# Designing a minibinder against non-histone chromosomal protein 6

The target is fungal non-histone chromosomal protein 6.

Target sequence: MPKAATKSKSGKGAKGGRKKDPNAPKRGLSAYMFFANEQRDNVREENPGISFGQVGKILGERWKALTDKQRAPYEAKAAADKKRYEDEKQAYNAQADGDDDSSS

Starting minibinder: QYFKFSDSEKEEFLSDFREFLNVMYEANGVGKSEKAFKRFIERSEKEVKKLIEKISSRKEVEDEMWDLLMERFADFAEEEQ

Predicted structure:
């Protein structure tokens, strides 16, 4: 009968108690975000004195104007970055303290 | 004002930051609720206010806002709700 008491303790450990781990993997960027990073300086050079919000609007309009072929490289970068994140998250979780939710 | 922006200038930075976040939200098709996005905006604005208080160059504020927007939006887009 000692089984009920032990289960309530095993979940306390490092779960969710340590946010902002600097070693935690960074999330992946979207296709639009890769595009925006690449094109920001061009928009600012073409439009001296442009506001931060106006840069965003222009980048959004340019993104919508791209053909599917023109968007494909950014979509590939986003997919690769998502894979990178998932691999790093799996490795990070394997190194995390696991005695709380698994007996490993 | 050479080391501090006026209240009006601060509001312009915040308004521009929110506007860009809205564009990002619409453009990326994230699967987050408007409520979650509102909370994200509010938290990110607190960080922008700190940038505005310590930086006296408009260009530097905007560069730091860009870096902040990219990092925080990537986190938001992949967060669980």
């Amino acid at each position: 009968m000692p089984k009920a008491a032990t289960k309530s303790k095993s979940g306390k450990g490092a779960k969710g108690g340590r946010k902002k781990d600097p070693n935690a993997p960074k999330r992946g960027l979207s296709a639009y975000m890769f595009f925006a990073n690449e094109q920001r300086d061009n928009v600012r050079e073409e439009n001296p004195g442009i506001s931060f919000g106006q840069v965003g609007k222009i980048l959004g309009e340019r993104w919508k104007a791209l053909t599917d072929k023109q968007r494909a490289p950014y979509e590939a970068k986003a997919a690769a970055d998502k894979k990178r994140y998932e691999d790093e998250k799996q490795a990070y979780n394997a190194q995390a303290d696991g005695d709380d939710d698994s007996s490993s | 004002q050479y080391f501090k922006f006026s209240d009006s200038e601060k509001e312009e930075f915040l308004s521009d930051f929110r506007e860009f976040l809205n564009v990002m939200y619409e453009a990326n098709g994230v699967g987050k609720s408007e409520k979650a996005f509102k909370r994200f905006i509010e938290r990110s604005e607190k960080e922008v206010k700190k940038l505005i208080e310590k930086i006296s160059s408009r260009k530097e504020v905007e560069d730091e806002m860009w870096d902040l927007l990219m990092e925080r939006f990537a986190d938001f887009a992949e967060e669980e709700q």

Every structure and binding effect described here was predicted by computer, not measured.

## The binder helices facing target F52 and R40

Design 1 introduced E19T, K54R and W66F. Binder E19 had formed a salt bridge with target K57, and K54 had no stable contact. W66 had lain against target A36, N37, R40, F52 and L59, donating a hydrogen bond to N37.

Predicted affinity was higher, and this became the baseline. T19 rested against target G53 and K57 without the salt bridge, while R54 stayed free. F66 retained N37, R40 and F52, and binder M70 reached N37. A smaller aromatic ring may fit this site more comfortably, although no single mutation could be credited.

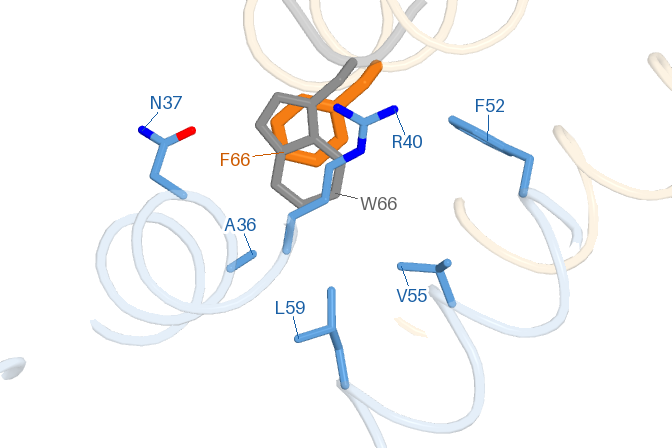
W66F is shown near target N37, R40 and F52, with the old side chain in gray, the new one in orange and target residues in blue. Here and below, any dashes link polar atoms that lie close in one sampled model; the description keeps to bonds found in a majority of the models.

Design 2 combined E26A, E62R, F66Y and L69V. Binder E26 had no stable contact, while E62, F66 and L69 all touched target F52. E62 also made a backbone hydrogen bond with target R40, and F66 met N37 and R40.

It scored far below the baseline. A26 remained free and V69 kept F52. Y66 added hydrogen bonds to target N37, and binder D75 paired with target R27, but R62 traded both its contacts for a hydrogen bond to the target I50 backbone. The new polar contacts may have been poor compensation for placing a positive charge near target R40.

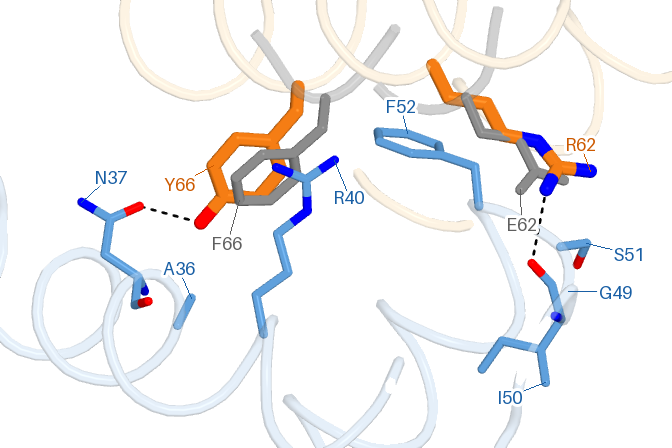
F66Y and E62R are shown with target N37, R40, I50 and F52.

Design 3 carried F20L, M24H, E62K and F73L. Binder F20 had contacted target F52, G56 and L59, and M24 had touched Y32 and M33. E62 had met target R40 and F52, and F73 had covered M33.

The set was predicted to be strongly deleterious, and no reliable complex emerged. Shrinking two aromatic residues, making a methionine polar and reversing a charge could each have contributed.

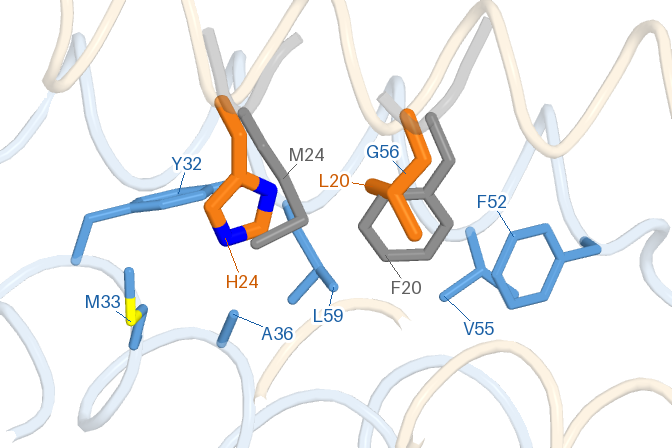
F20L and M24H are shown with target Y32, M33, F52 and G56.

## The edges of the interface

Design 4 made the mutations K59R, D75E, A77M and E78A. Binder K59 had sat near the like-charged target R44, and D75 had grazed K20 and R27. A77 had no stable partner, while E78 lay against target R27.

This design ranked better and became the baseline. Each new residue kept much the same relationship to the target, and binder M70 lost its contact with N37, so the contacts did not explain the gain. Glutamate favors helices more than aspartate does, which might have helped at position 75.

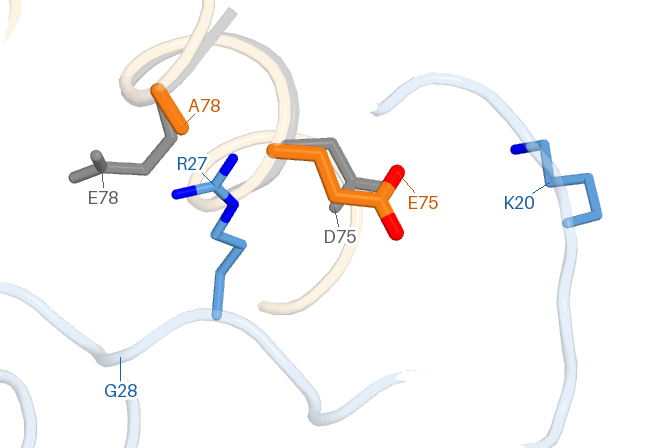
E78A and D75E are shown with target K20, R27 and G28.

Design 5 introduced A27P, N28S, E53D and E71D. Binder A27 had touched target Y32, N28 had hydrogen-bonded to S30, and E71 had formed a salt bridge with K26. E53 had no stable contact.

Predicted affinity was lower. P27 touched target Y32 and W63, D71 kept its salt bridge, and D53 stayed free. However, S28 only brushed target S30 and Y32, and binder M24 lost M33. The missing hydrogen bond, or proline distorting the end of helix 1, could account for the decline.

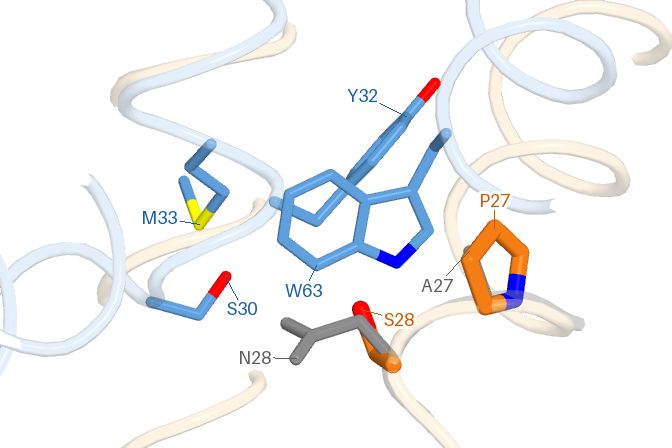
A27P and N28S are shown with target S30, Y32 and W63.

Design 6 combined R59Q, E62D, M70E and F73K. Binder R59 had been near target R44, E62 had contacted R40 and F52, and both M70 and F73 had rested on M33.

The mutations were expected to reduce affinity sharply, and the binder could not be placed with confidence. Two charged side chains now stood where nonpolar ones had covered target M33, a plausible cost, although shortening E62 may also have mattered.

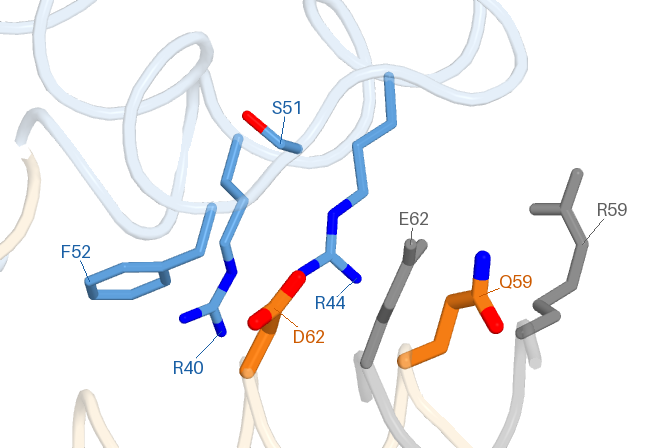
E62D and R59Q are shown with target R40, R44 and F52.

## Helix 1 along the target surface

Design 7 carried D16N, N28Y and E62Y. Binder D16 had lain against target F52 and G53, N28 had hydrogen-bonded to S30, and E62 had met R40 and F52.

It ranked far worse, with no dependable binding arrangement. Two acidic groups had been removed from a surface facing a basic target, and bulky rings had replaced smaller polar residues. Either change might have unsettled the interface.

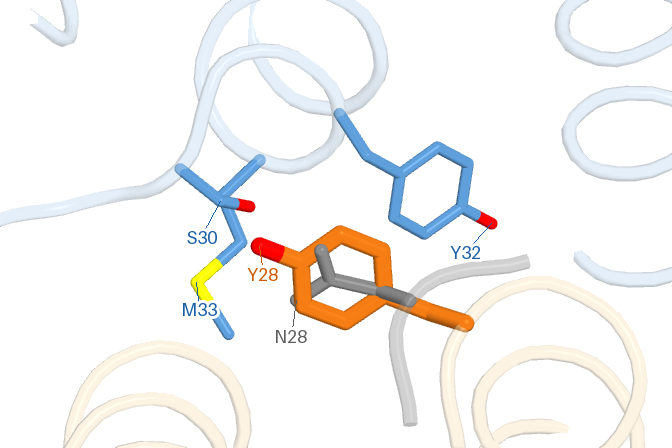
N28Y is shown with target S30, Y32 and M33.

Design 8 introduced A27K, D63H and E71D. Binder A27 had touched target Y32, while D63 had formed salt bridges with R40 and R44, and E71 with K26.

Predicted affinity was much lower. K27 reached target Y32 and G60, but H63 only grazed R40 and D71 lost its partner. Binder E62 also lost its backbone hydrogen bond to R40. The loss of charge pairing around the target's arginines was a likely contributor.

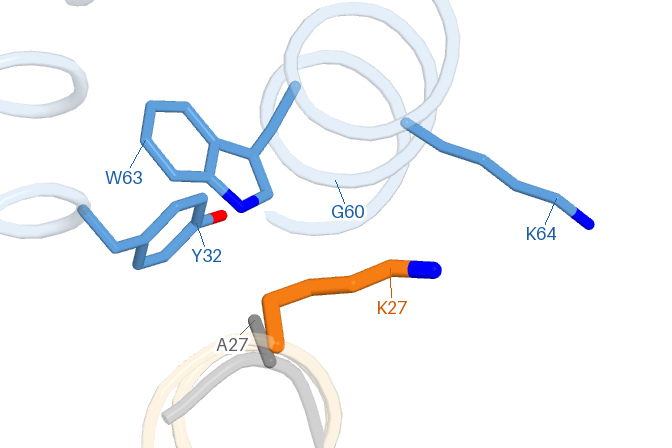
A27K is shown with target Y32, G60, W63 and K64.

Design 9 changed only V23T, at a binder position that had contacted target G56 and K57.

The mutation was predicted to be neutral, and the baseline was kept. T23 retained target G56 but lost K57. Threonine has nearly the shape of valine, which suggested that this site could accept a hydroxyl group on a similar frame.

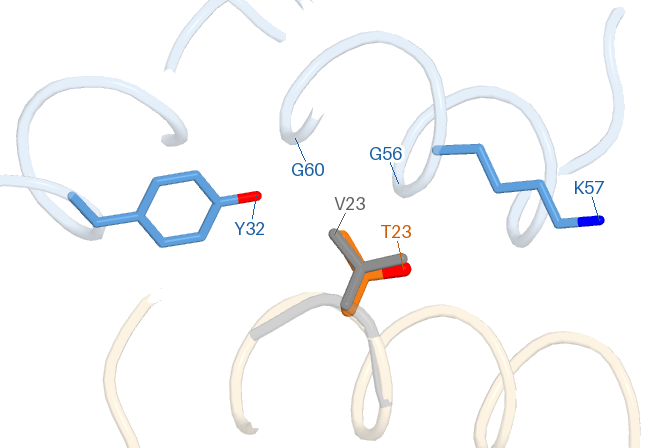
V23T is shown with target G56 and K57.

## The helix ends and their neighbors

Design 10 tested A78D alone. Binder A78, near the end of helix 3, had rested against target R27.

It scored about level with the baseline and was not carried forward. D78 formed a salt bridge with target R27 and a hydrogen bond with Y85, and binder E75 also settled against R27. Such peripheral polar interactions may only have repaid the cost of displacing water.

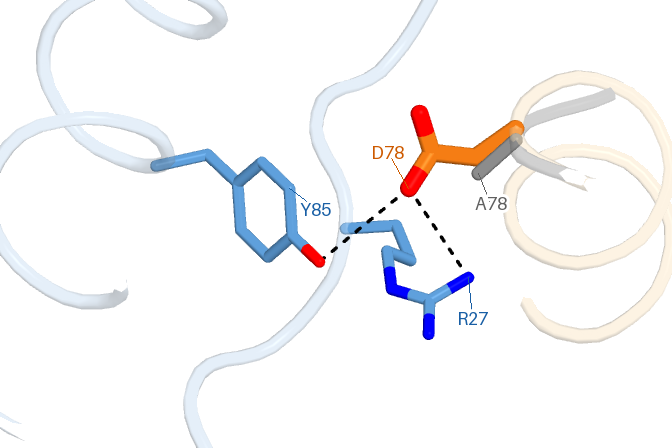
A78D is shown with target R27 and Y85.

Design 11 combined A27P, G29K, S44A and K49L. Of these binder residues, only A27 had a stable contact, with target Y32.

The design ranked worse. None of the new residues held a contact, so the one with Y32 was lost. Both designs containing P27 had scored below the baseline, consistent with proline disturbing helix 1, though neither isolated it. Replacing the loop glycine might also have strained the turn.

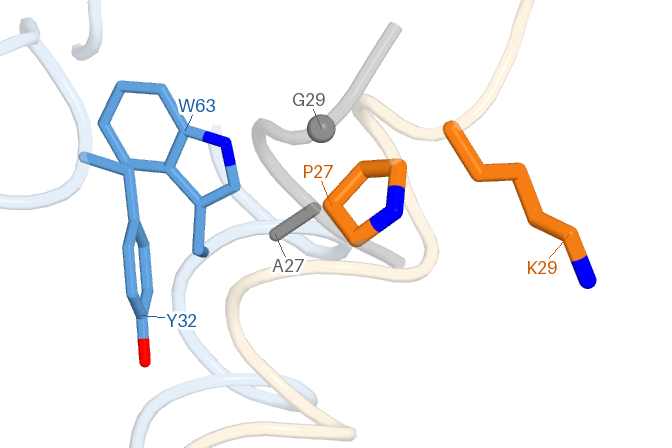
A27P and G29K are shown with target Y32 and W63.

## The core around target M33 and F52

Design 12 made the mutations M65N, E71D and F73N. Binder M65 had touched target F52, E71 had paired with K26, and F73 had covered M33.

These were predicted to be strongly deleterious. N65 still touched target F52, and N73 kept M33 while adding hydrogen bonds to S30. D71 lost its salt bridge, and binder E62 its hydrogen bond to R40. Small amides were probably poor substitutes for nonpolar bulk, even where a contact survived.

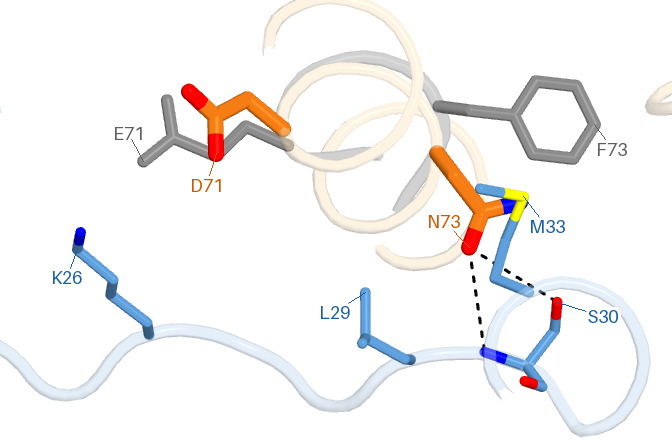
F73N and E71D are shown with target K26, S30 and M33.

Design 13 carried F17M, T19S, M24E and E62D. Binder F17 had only brushed target F52, and T19 had met G53 and K57. M24 had touched target Y32 and M33, and E62 had contacted R40 and F52.

The design fell far below the baseline in predicted affinity and gave no trustworthy complex. A carboxylate in the nonpolar site of M24 was one possible cause. Another was the shorter acid at position 62, shared with design 6.

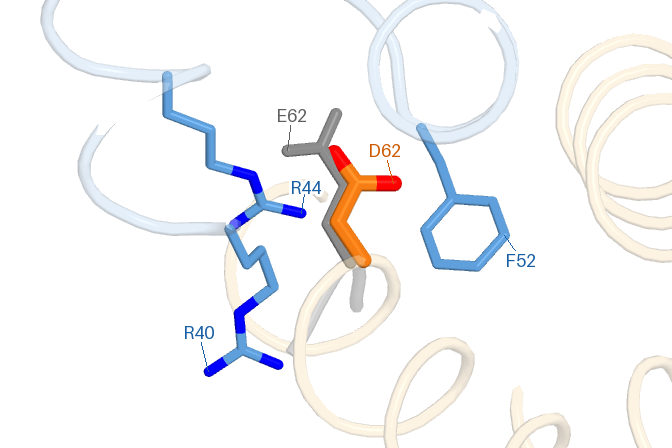
E62D is shown with target R40, R44 and F52.

Design 14 introduced D16W, F20S, M24W and F73M. Binder D16 had touched target F52 and G53, and F20 had touched F52 and G56. M24 had met target Y32 and M33, and F73 had met M33.

A large loss of affinity was expected, and the binder's position was uncertain. Serine probably left a cavity where F20 had been, while the tryptophans may have crowded the close approach of helix 1.

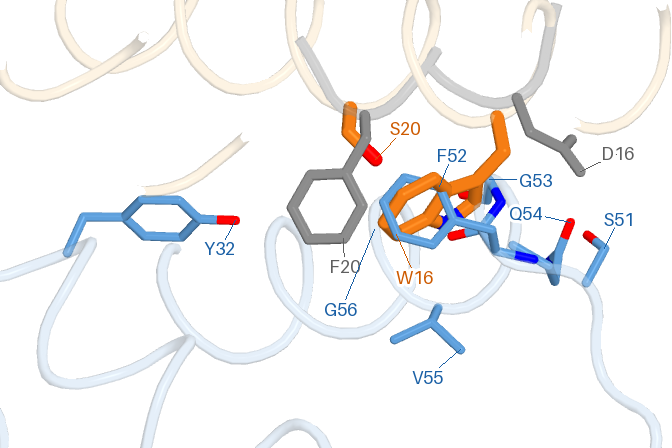
D16W and F20S are shown near target F52, G53 and G56, with the variant overlaid on the baseline's position.

Design 15 combined N28Q, E62R, M65I and R72L. Binder N28 had hydrogen-bonded to target S30, E62 had met R40 and F52, and M65 had touched F52. R72 had no stable contact.

It ranked far worse. Q28 touched target S30 and Y32 without the hydrogen bond, I65 kept F52, and L72 stayed free. R62 sat near the like-charged target R44. Binder D67 replaced D63 as the partner of R40, and F66 lost N37 and F52, suggesting that helix 3 had shifted. Every replacement of E62 had accompanied a large predicted loss, though always alongside other mutations.

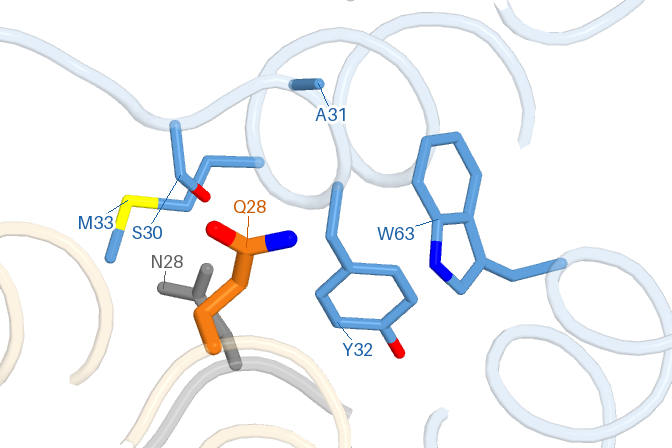
N28Q is shown with target S30, Y32 and M33.

Design 16 made the single mutation F17L. Binder F17 had made only glancing contact with target F52.

The change was predicted to be beneficial, and it became the baseline. L17 had no stable target contact, so the gain could be assigned to this mutation but not to a new interaction. Leucine may have improved packing within the binder or given neighboring interface residues more room.

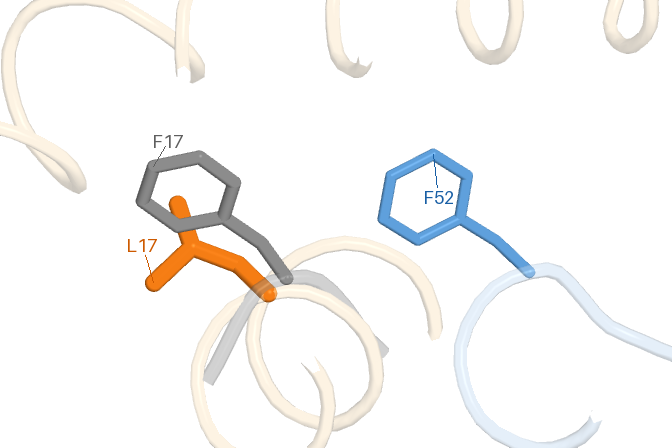
F17L is shown with target F52.

Design 17 carried N28T, F66V and A74K. Binder N28 had hydrogen-bonded to target S30, and F66 had contacted N37, R40 and F52. A74 had grazed target R27, G28, L29 and M33.

Predicted affinity was much lower. T28 touched target S30 and Y32 without a hydrogen bond, K74 lay against L29 and M33, and V66 lost N37. Binder D63 also lost its salt bridge to R40, and V23 its contact with G56. Valine may have been too small for a site that had accommodated aromatic rings.

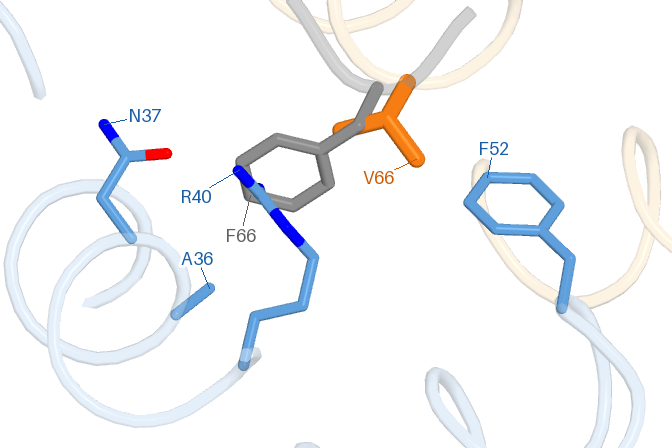
F66V is shown with target N37, R40 and F52.

## Helix 1 and the loop before it

Design 18 introduced T19V, V23E, M24L and R59I. Binder T19 had touched target G53 and K57, V23 had touched G56 and K57, and M24 had met Y32. R59 had been near target R44.

It scored below the baseline. V19, E23 and L24 kept the same partners, and I59 moved out of contact, so the contacts offered little explanation. E23 formed no salt bridge with target K57 and may have paid an uncompensated cost for burying its charge.

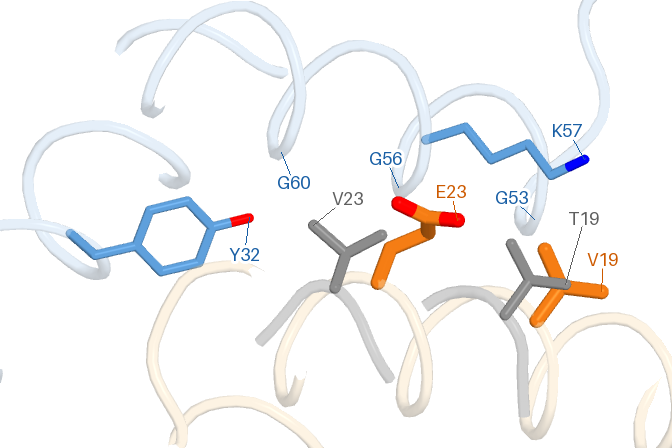
V23E and T19V are shown with target G53, G56 and K57.

Design 19 tested F5H in a binder loop, where F5 had no stable target contact.

Predicted affinity was essentially unchanged, and the baseline was kept. H5 also stayed clear of the target, which probably explained the tolerance.

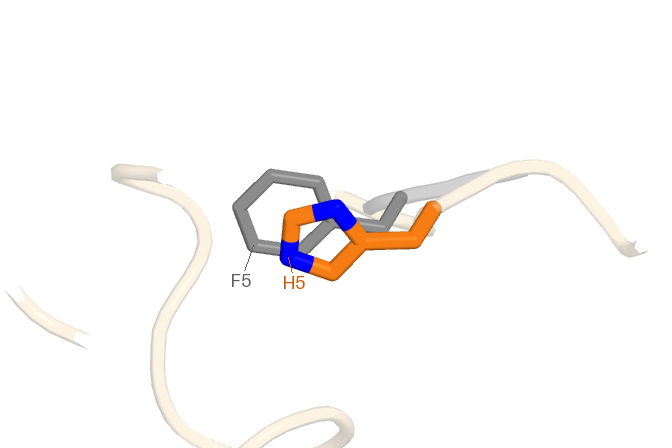
F5H is shown, with no target residue close enough to be drawn.

## What the target favored

The best design was design 16, which carried F17L, E19T, K54R, K59R, W66F, D75E, A77M and E78A. It ranked far better than the starting minibinder, and its interface was predicted with confidence.

Final minibinder: QYFKFSDSEKEEFLSDLRTFLNVMYEANGVGKSEKAFKRFIERSEKEVKKLIERISSRREVEDEMFDLLMERFAEFMAEEQ

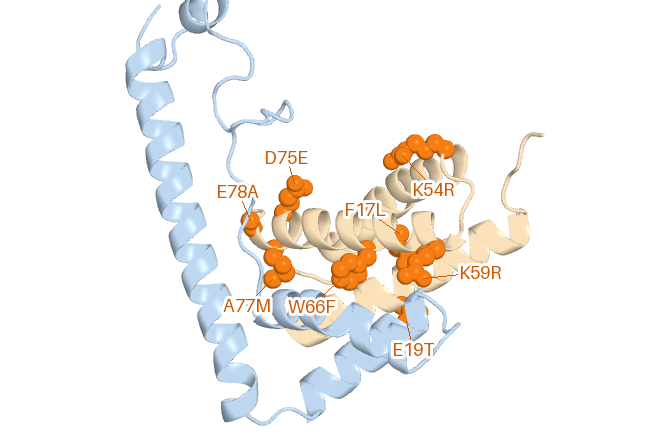
The final complex is shown with the target in pale blue, the binder in pale orange and the side chains that differ from the start as orange spheres.

The predictions favored a nonpolar core spanning binder helices 1 and 3. Binder F20, M65, F66 and L69 surrounded target F52, M70 and F73 covered target M33, and M24 and A27 met target Y32. The best designs had phenylalanine at positions 20, 66 and 73, leucine at 17, and compact, uncharged residues at 19 and 23.

Around this core, the predictions favored keeping binder E62 and D63 beside target R40 and R44, and binder N28 hydrogen-bonded to target S30. Binder D16 also hydrogen-bonded to the backbone of target G53 in the final model. Because most mutations were tested in groups, these preferences were inferences from recurring patterns.

The predictions disfavored designs with charged or small polar residues in the core, a positive charge at binder position 62, or proline at position 27. Extra polar contacts at the rim, as with D78, brought no predicted advantage on their own.